# Swapping side chains on a nanobody against an HMA domain-containing protein

The target is an HMA domain-containing protein from Planctomycetia.

Target sequence: MLALLMLLAVAAPQSNAAPPAQSQPQTQTANKPLPPGVVQVQLDSLHCPSCAKQIARNLYKTPGVMRVRTDMKKDQVWITAQPKKQLDLAQVWQATKIKDAAPVTLRIGDRVFAAKDFEKAAETAARSTPAAQR

Starting nanobody, numbered sequentially rather than by an antibody scheme: QVQLQESGGGLVQAGGSLRLSCAVSGSISGIVRLGWYRQAPGKQREFVASIESGGSIEYRDSVKGRFTISRDNAKNTVYLQMNSLKPEDTAVYYCNAAREEDPDYYEYLNYWGQGTQVTVSS

Modelled complex:
């Protein structure tokens, strides 16, 4: 399962000269999808305690959030939803954007979202007018 | 663990007032934020008001000037005074506490009460 993600990362999608038979090593991290209700946000940088506290505060205001945990060593924020609640991923993404930190990826279940996916969501939400860019 | 017990909900006419109370018990040292949220049928739960341990207070814009959050530390109780109530204030109101669980990871856990119904009739 996650070996597929490794293959995806190896898909240096350009023309490749490489034999596709790169043996998948032992990245046998039995990569399980995240448990139901768990969201991981990877940030580009999370180095200051006040930044971590600000992000946590933003997330507590986001509907459905039960638990927030920051890992400043990995620049990650972990969010757990209330039972039977689904988080609005765009709101979670936005809650982690502060002056000194920005989200890079968001993981839920076996899915990974990046900034472009949230730009698309914003464009889709604004579809009452022609598609916007930016 | 933190336990939250709301009271004070009920039926009230538009323009009226209610005061919600939330008794907080259990492992209350480490609570960094107390607040109120609400959820109307078919809608997402939304923020109403909060008070942080340092005294900072925030309100949802639509309730500013009508609602007041306050805290009685001797009773470990947080209040929401709701004045000039409108039918759109009809919702289940939830008390909330955010407690620091692990300072090494800036881990915070939200605790929630069971909710109290507020119904504002026109």
């Amino acid at each position: 399962m996650l070996a597929l993600l490794m293959l995806l990362a190896v898909a240096a999608p350009q023309s490749n000269a490489a034999p596709p038979a790169q043996s998948q090593p032992q990245t046998q991290t039995a990569n399980k999808p995240l448990p139901p209700g768990v969201v991981q946000v990877q940030l580009d940088s999370l180095h200051c305690p006040s930044c971590a506290k600000q992000i946590a505060r933003n997330l507590y205001k986001t509907p459905g959030v039960m638990r927030v945990r920051t890992d400043m060593k990995k620049d990650q924020v972990w969010i757990t939803a209330q039972p039977k609640k689904q988080l609005d991923l765009a709101q979670v993404w936005q809650a982690t954007k502060i002056k000194d930190a920005a989200p890079v990826t968001l993981r839920i279940g076996d899915r990974v979202f990046a900034a472009k996916d949230f730009e698309k969501a914003a464009e889709t939400a604004a579809r009452s007018t022609p598609a916007a860019q930016r | 663990q933190v336990q939250l017990q709301e009271s004070g909900g009920g039926l009230v006419q538009a323009g009226g007032s209610l005061r919600l109370s939330c008794a907080v018990s259990g492992s209350i040292s480490g609570i960094v934020r107390l607040g109120w949220y609400r959820q109307a049928p078919g809608k997402q739960r939304e923020f109403v008001a909060s008070i942080e341990s340092g005294g900072s207070i925030e309100y949802r814009d639509s309730v500013k000037g009508r609602f007041t959050i306050s805290r009685d530390n001797a009773k470990n109780t947080v209040y929401l005074q709701m004045n000039s109530l409108k039918p759109e204030d009809t919702a289940v109101y939830y008390c909330n506490a955010a407690r620091e669980e692990d300072p090494d990871y800036y881990e915070y856990l939200n605790y929630w009460g069971q909710g109290t119904q507020v119904t504002v009739s026109s």

Every structure and effect described here is a model's prediction, plausible but unverified by measurement.

## Threonine in place of Glu107

Threonine in place of Glu107, in the binder's CDR3 loop, appeared to impair predicted binding. The swap traded a long, negatively charged side chain for a short, neutral one. Neither this candidate nor the starting design could be placed on the target with confidence, so there were no reliable contacts to explain the drop. The starting design remained the baseline.

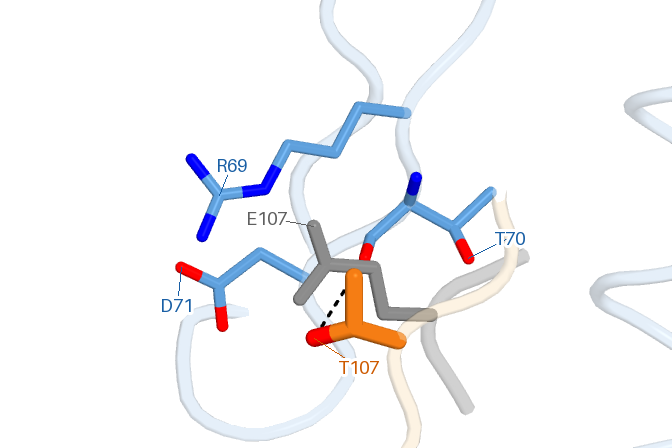
Thr107 (orange) replaces the binder's glutamate (gray) near target Arg69, Thr70 and Asp71 (blue), with the old binder laid onto the new pose. Dashes in these pictures mark polar contacts in a single prediction; some don't hold up in repeat predictions, and the text doesn't count them.

## Isoleucine in place of Glu107

With isoleucine in place of the binder's Glu107, predicted binding went down. The position of the complex was again uncertain. Threonine and isoleucine both remove the charge and both branch close to the backbone, so either feature could have been the problem. The glutamate stayed.

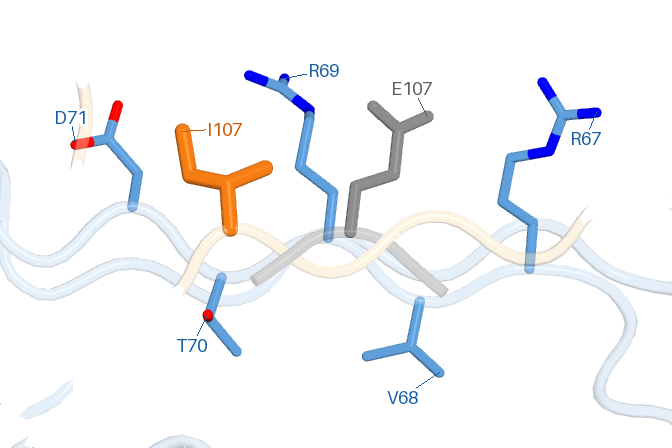
Isoleucine in place of the binder's Glu107, shown with target residues Arg67 through Asp71.

## Aspartate in place of Tyr108

For the candidate with aspartate in place of Tyr108, also in CDR3, the expected strength of binding shrank. A small acid offers little of the broad surface that an aromatic ring can bury. That is only a possible reason, since neither version had a dependable binding geometry. The swap was dropped.

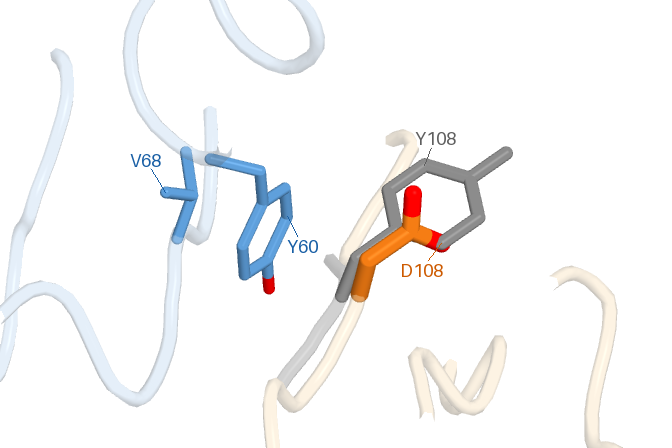
Aspartate in place of the binder's Tyr108 near target Tyr60 and Val68, with the old binder laid onto the new pose.

## Aspartate in place of Gly54

Aspartate in place of Gly54, in CDR2, appeared to improve predicted binding greatly. The model now settled on a pose, yet Asp54 itself made no consistent contact with the target, so the gain had no direct explanation.

Aspartate is less flexible than glycine and may have steadied the loop. Its negative charge may also have suited a target face rich in arginine and lysine. This candidate became the baseline.

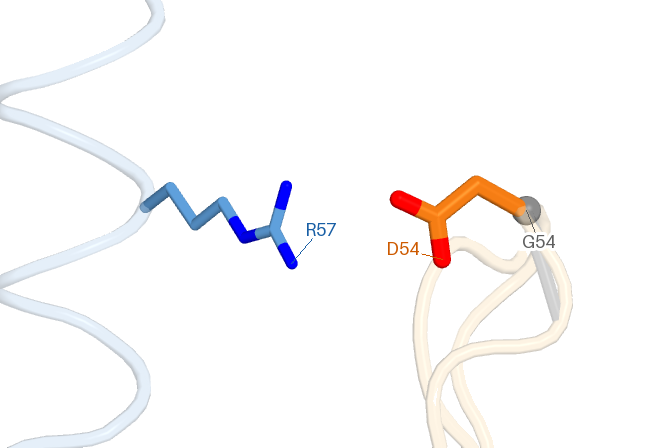
Aspartate in place of the binder's Gly54, shown with target Arg57 and with the old binder laid onto the new pose.

## Aspartate in place of Glu52

When aspartate took the place of Glu52 in CDR2, computed binding fell sharply. In the baseline, Glu52 formed a salt bridge with Arg57 on a target helix. After the swap, the binder no longer had a well-defined placement.

Aspartate keeps the charge but is one carbon shorter, which suggests that the acid needed glutamate's reach to meet the arginine. Glu52 was kept.

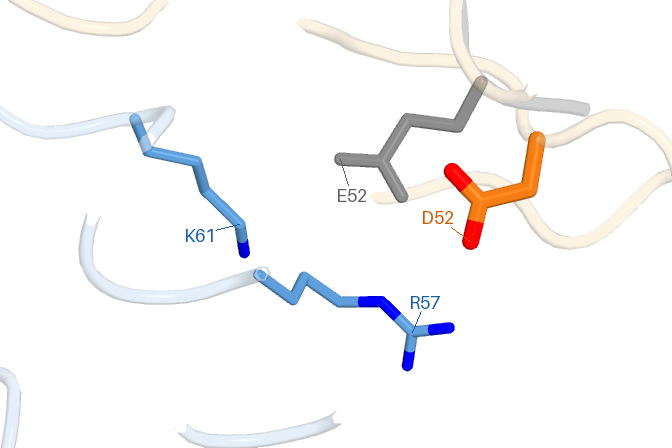
Aspartate in place of the binder's Glu52, shown with target Arg57 and Lys61.

## Isoleucine in place of Leu109

For the candidate with isoleucine in place of Leu109, in CDR3, the modelled strength of binding shrank considerably. Leucine had rested against Met66 and Arg67 on a target strand, while isoleucine reached only Arg67.

Elsewhere, the binder's Glu58 gained a salt bridge with target Arg57, and its Tyr105 met target Asp71. The binder's Arg33 also came close to Arg57, putting two positive charges together. That repulsion may have contributed, though the contacts did not single out a cause. The baseline was unchanged.

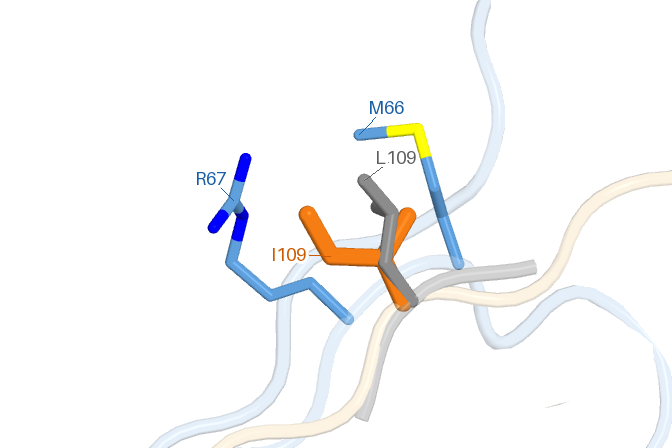
Isoleucine in place of the binder's Leu109, beside target Met66 and Arg67.

## Arginine in place of Tyr106, methionine in place of Tyr108

Arginine in place of Tyr106, together with methionine in place of Tyr108, appeared to impair predicted binding severely. In the baseline, the binder's Tyr106 nestled against target Pro49, Ala52, Lys53 and Met72. Its Tyr108 lay against target Ala56 and Tyr60 and made a backbone-to-backbone hydrogen bond with target Val68.

With both CDR3 rings gone, the model found no convincing pose. Flexible chains may have filled these spots poorly, and arginine would bring a positive charge near target Lys53. The blame could not be divided between the swaps, and neither was kept.

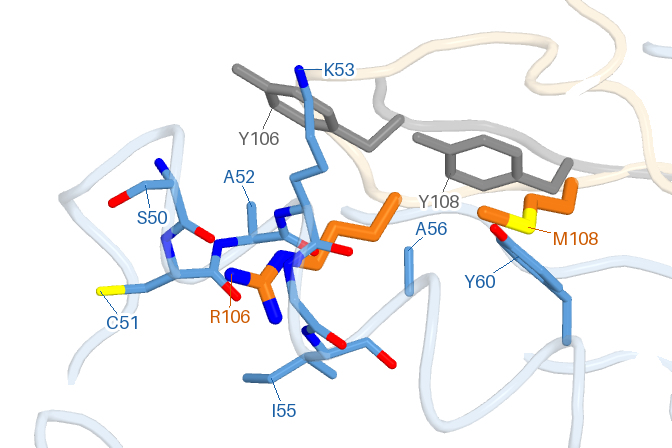
Arginine and methionine in place of the binder's Tyr106 and Tyr108, laid onto the earlier design's pose near target Ala52, Lys53, Ala56 and Tyr60.

## Proline in place of Ala98, phenylalanine in place of Tyr106

With proline in place of Ala98 and phenylalanine in place of Tyr106, both in CDR3, predicted binding went up. Pro98 touched target Tyr60, as alanine had, and Phe106 kept all of the tyrosine's partners: target Pro49, Ala52, Lys53 and Met72. The binder's Arg33 lost its contact with Tyr60.

The hydroxyl at position 106 therefore seemed dispensable in this largely nonpolar patch, while proline may have stiffened the loop or offered Tyr60 more surface. Either swap could have driven the gain, and both entered the baseline.

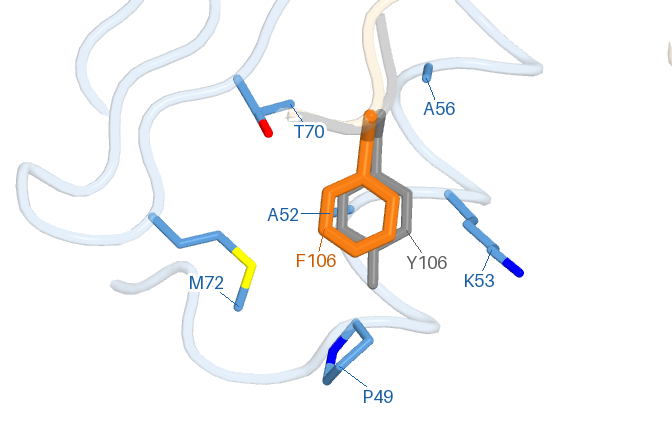
Phenylalanine in place of the binder's Tyr106, among target Pro49, Ala52, Lys53 and Met72.

## Isoleucine in place of Leu109, alongside Pro98 and Phe106

For the candidate with isoleucine in place of Leu109 on this updated baseline, the expected strength of binding grew. As before, the binder's isoleucine kept contact with target Arg67 and gave up Met66.

This time the binder's Phe47 and Glu58 met Arg134, the target's last residue, and the binder's Asp61 formed a salt bridge with it. The binder's Glu107 lost a contact with Arg67. Since the same local change had accompanied opposite outcomes, the effect probably depended on the surrounding loop and pose, although contacts with a chain end deserve caution. Ile109 was carried forward.

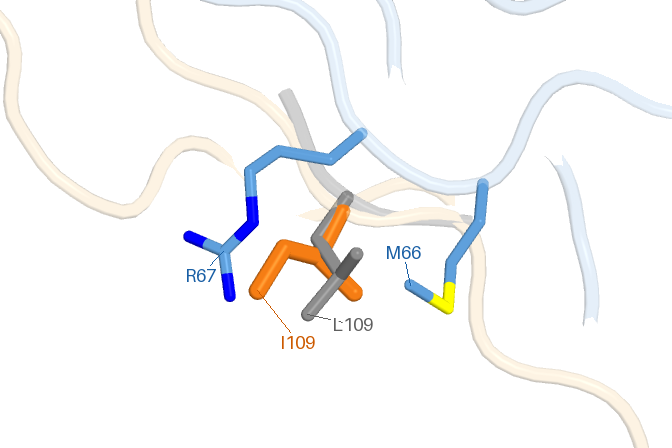
Isoleucine in place of the binder's Leu109 by target Met66 and Arg67, with the old binder laid onto the new pose.

## Alanine in place of Asp102

Alanine in place of Asp102, in CDR3, appeared to impair predicted binding substantially. The aspartate had only grazed target Arg69, and alanine had no lasting contact at all. The binder's Phe47, Glu58 and Asp61 also lost touch with target Arg134.

So faint a contact hardly accounts for so large a drop. The acid may have helped through longer-range attraction to the positive target surface, or by shaping the loop. Asp102 stayed.

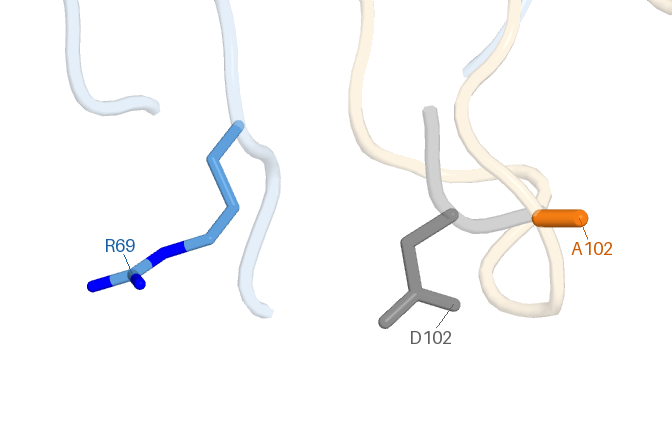
Alanine in place of the binder's Asp102, shown with target Arg69.

## Valine in place of Pro98

When valine took the place of the binder's Pro98, computed binding rose. Both residues sat against target Tyr60, so the contacts did not explain the gain. Valine's branched, nonpolar side chain may have fitted the ring better, and it restores the backbone NH that proline lacks.

The binder's Glu58 and Asp61 lost their contacts with target Arg134, which suggests those were not essential. This candidate became the baseline.

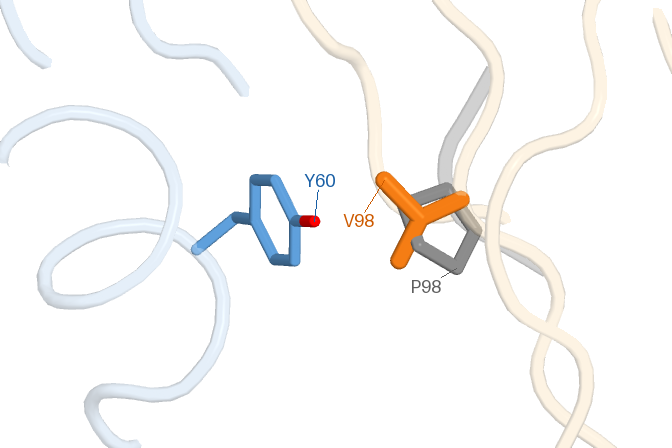
Valine in place of the binder's Pro98 against target Tyr60, with the old binder laid onto the new pose.

## Isoleucine in place of Asp102, glutamate in place of Phe106

For the candidate with isoleucine in place of Asp102 and glutamate in place of Phe106, the modelled strength of binding shrank. Position 102 had no regular target partner before or after. Glu106 gave up the ring's contacts with target Pro49, Ala52, Lys53 and Met72. It made a backbone hydrogen bond with target Thr70 instead, while the binder's Tyr105 lost its backbone pairing with that residue.

Leaving the nonpolar patch uncovered was a plausible cost, but removing Asp102 had already been unfavorable on its own, so either swap could have been responsible. Both were discarded.

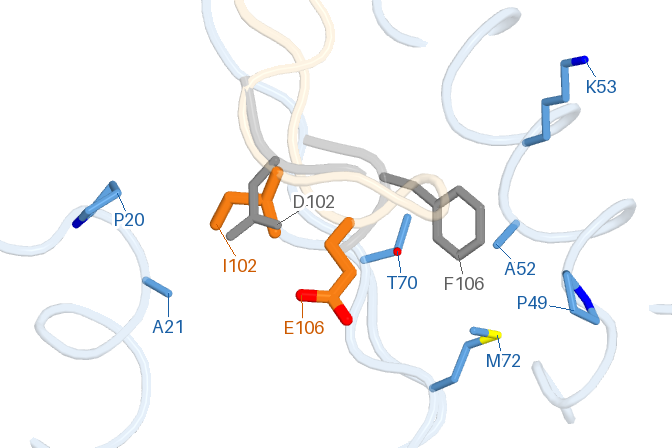
Glutamate and isoleucine in place of the binder's Phe106 and Asp102, shown with target residues including Pro49, Ala52, Lys53, Thr70 and Met72.

## Serine in place of Tyr105

Serine in place of Tyr105, in CDR3, appeared to have essentially no effect on predicted binding. The tyrosine's contact with target Arg69 disappeared, but serine kept the backbone hydrogen bonds with target Thr70. This position seemed to contribute mainly through its backbone, which a much smaller residue could supply equally well. With nothing gained, the baseline kept Tyr105.

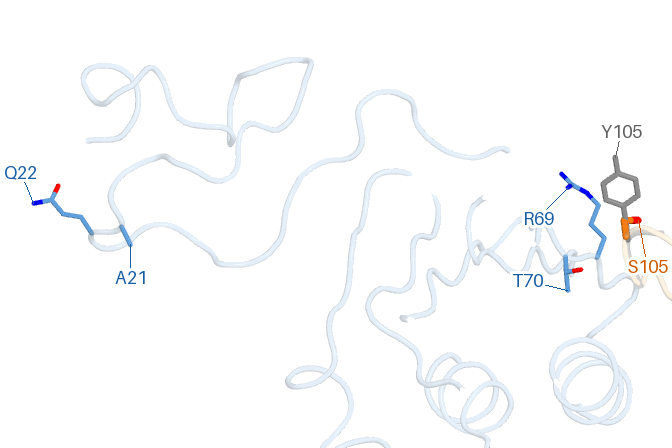
Serine in place of the binder's Tyr105, beside target Arg69 and Thr70.

## Glutamate in place of Tyr108

With glutamate in place of the binder's Tyr108, predicted binding dropped steeply. The tyrosine had covered target Ala56 and Tyr60 while pairing its backbone with target Val68, and without it the model could no longer place the binder reliably.

Aspartate here had also fared poorly, as had the double swap containing methionine. Together these results suggest that this spot favors an aromatic ring, even on a target face that attracts acids elsewhere. Tyr108 stayed.

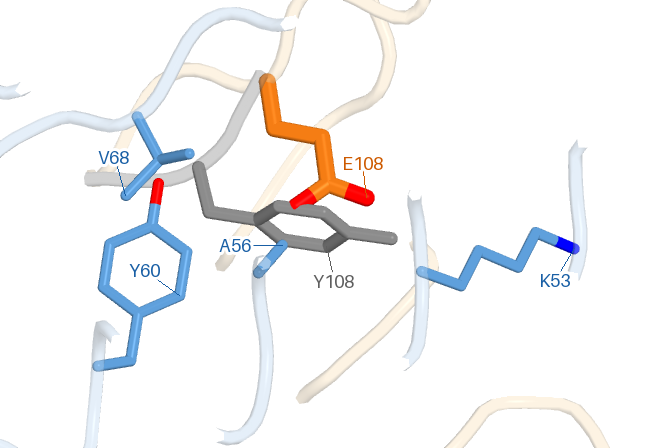
Glutamate in place of the binder's Tyr108, shown with target Lys53, Ala56, Tyr60 and Val68.

## Tryptophan in place of Glu52

For the candidate with tryptophan in place of the binder's Glu52, the expected strength of binding shrank. The large ring spread across target Arg57, Tyr60 and Lys61, but the salt bridge with Arg57 was gone. Touching more residues apparently did not make up for that charge pair. As with aspartate, the result pointed to a need for both negative charge and reach, and Glu52 was retained.

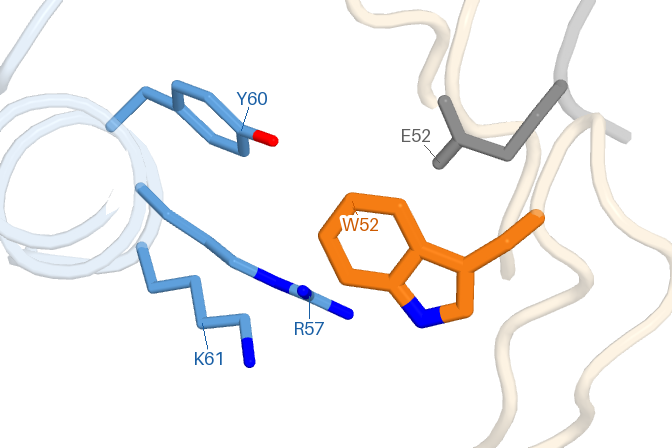
Tryptophan in place of the binder's Glu52, against target Arg57, Tyr60 and Lys61.

## What this target wants from a binder

The best design overall was the candidate that introduced Val98. It differed from the start by Asp54, Val98, Phe106 and Ile109, was predicted to bind far better, and had a confidently modelled interface.

Final nanobody sequence: QVQLQESGGGLVQAGGSLRLSCAVSGSISGIVRLGWYRQAPGKQREFVASIESDGSIEYRDSVKGRFTISRDNAKNTVYLQMNSLKPEDTAVYYCNAVREEDPDYFEYINYWGQGTQVTVSS

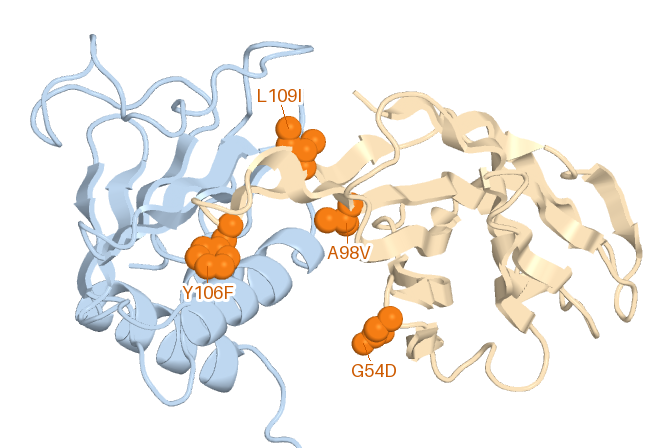
The final complex, with the target in pale blue, the binder in pale orange and the side chains that differ from the start as orange spheres.

The predictions favor a CDR3 that runs along a target strand while covering the neighboring helix. Backbone hydrogen bonds join the binder's Tyr105, Tyr108 and Asn110 to target Thr70, Val68 and Met66, respectively. Aromatic rings seem best at binder position 106, against target Pro49, Ala52, Lys53 and Met72, and at 108, against target Ala56 and Tyr60. A compact nonpolar residue at 98 also meets Tyr60. Position 105 tolerates serine, while the choice between leucine and isoleucine at 109, beside target Arg67, depends on context.

Around this core, the predictions favor acids. The binder's Glu52, Glu58 and Glu107 form salt bridges with target Arg57, Lys61 and Arg67, respectively, though Glu58 was never varied and Glu107 was tested only without a reliable pose. Aspartates at binder positions 54 and 102 seem helpful despite having no firm partner.

The changes to avoid, on these predictions, are shortening or neutralizing Glu52, stripping the acid from position 102 or 107, and putting charged side chains in place of the rings at 106 and 108.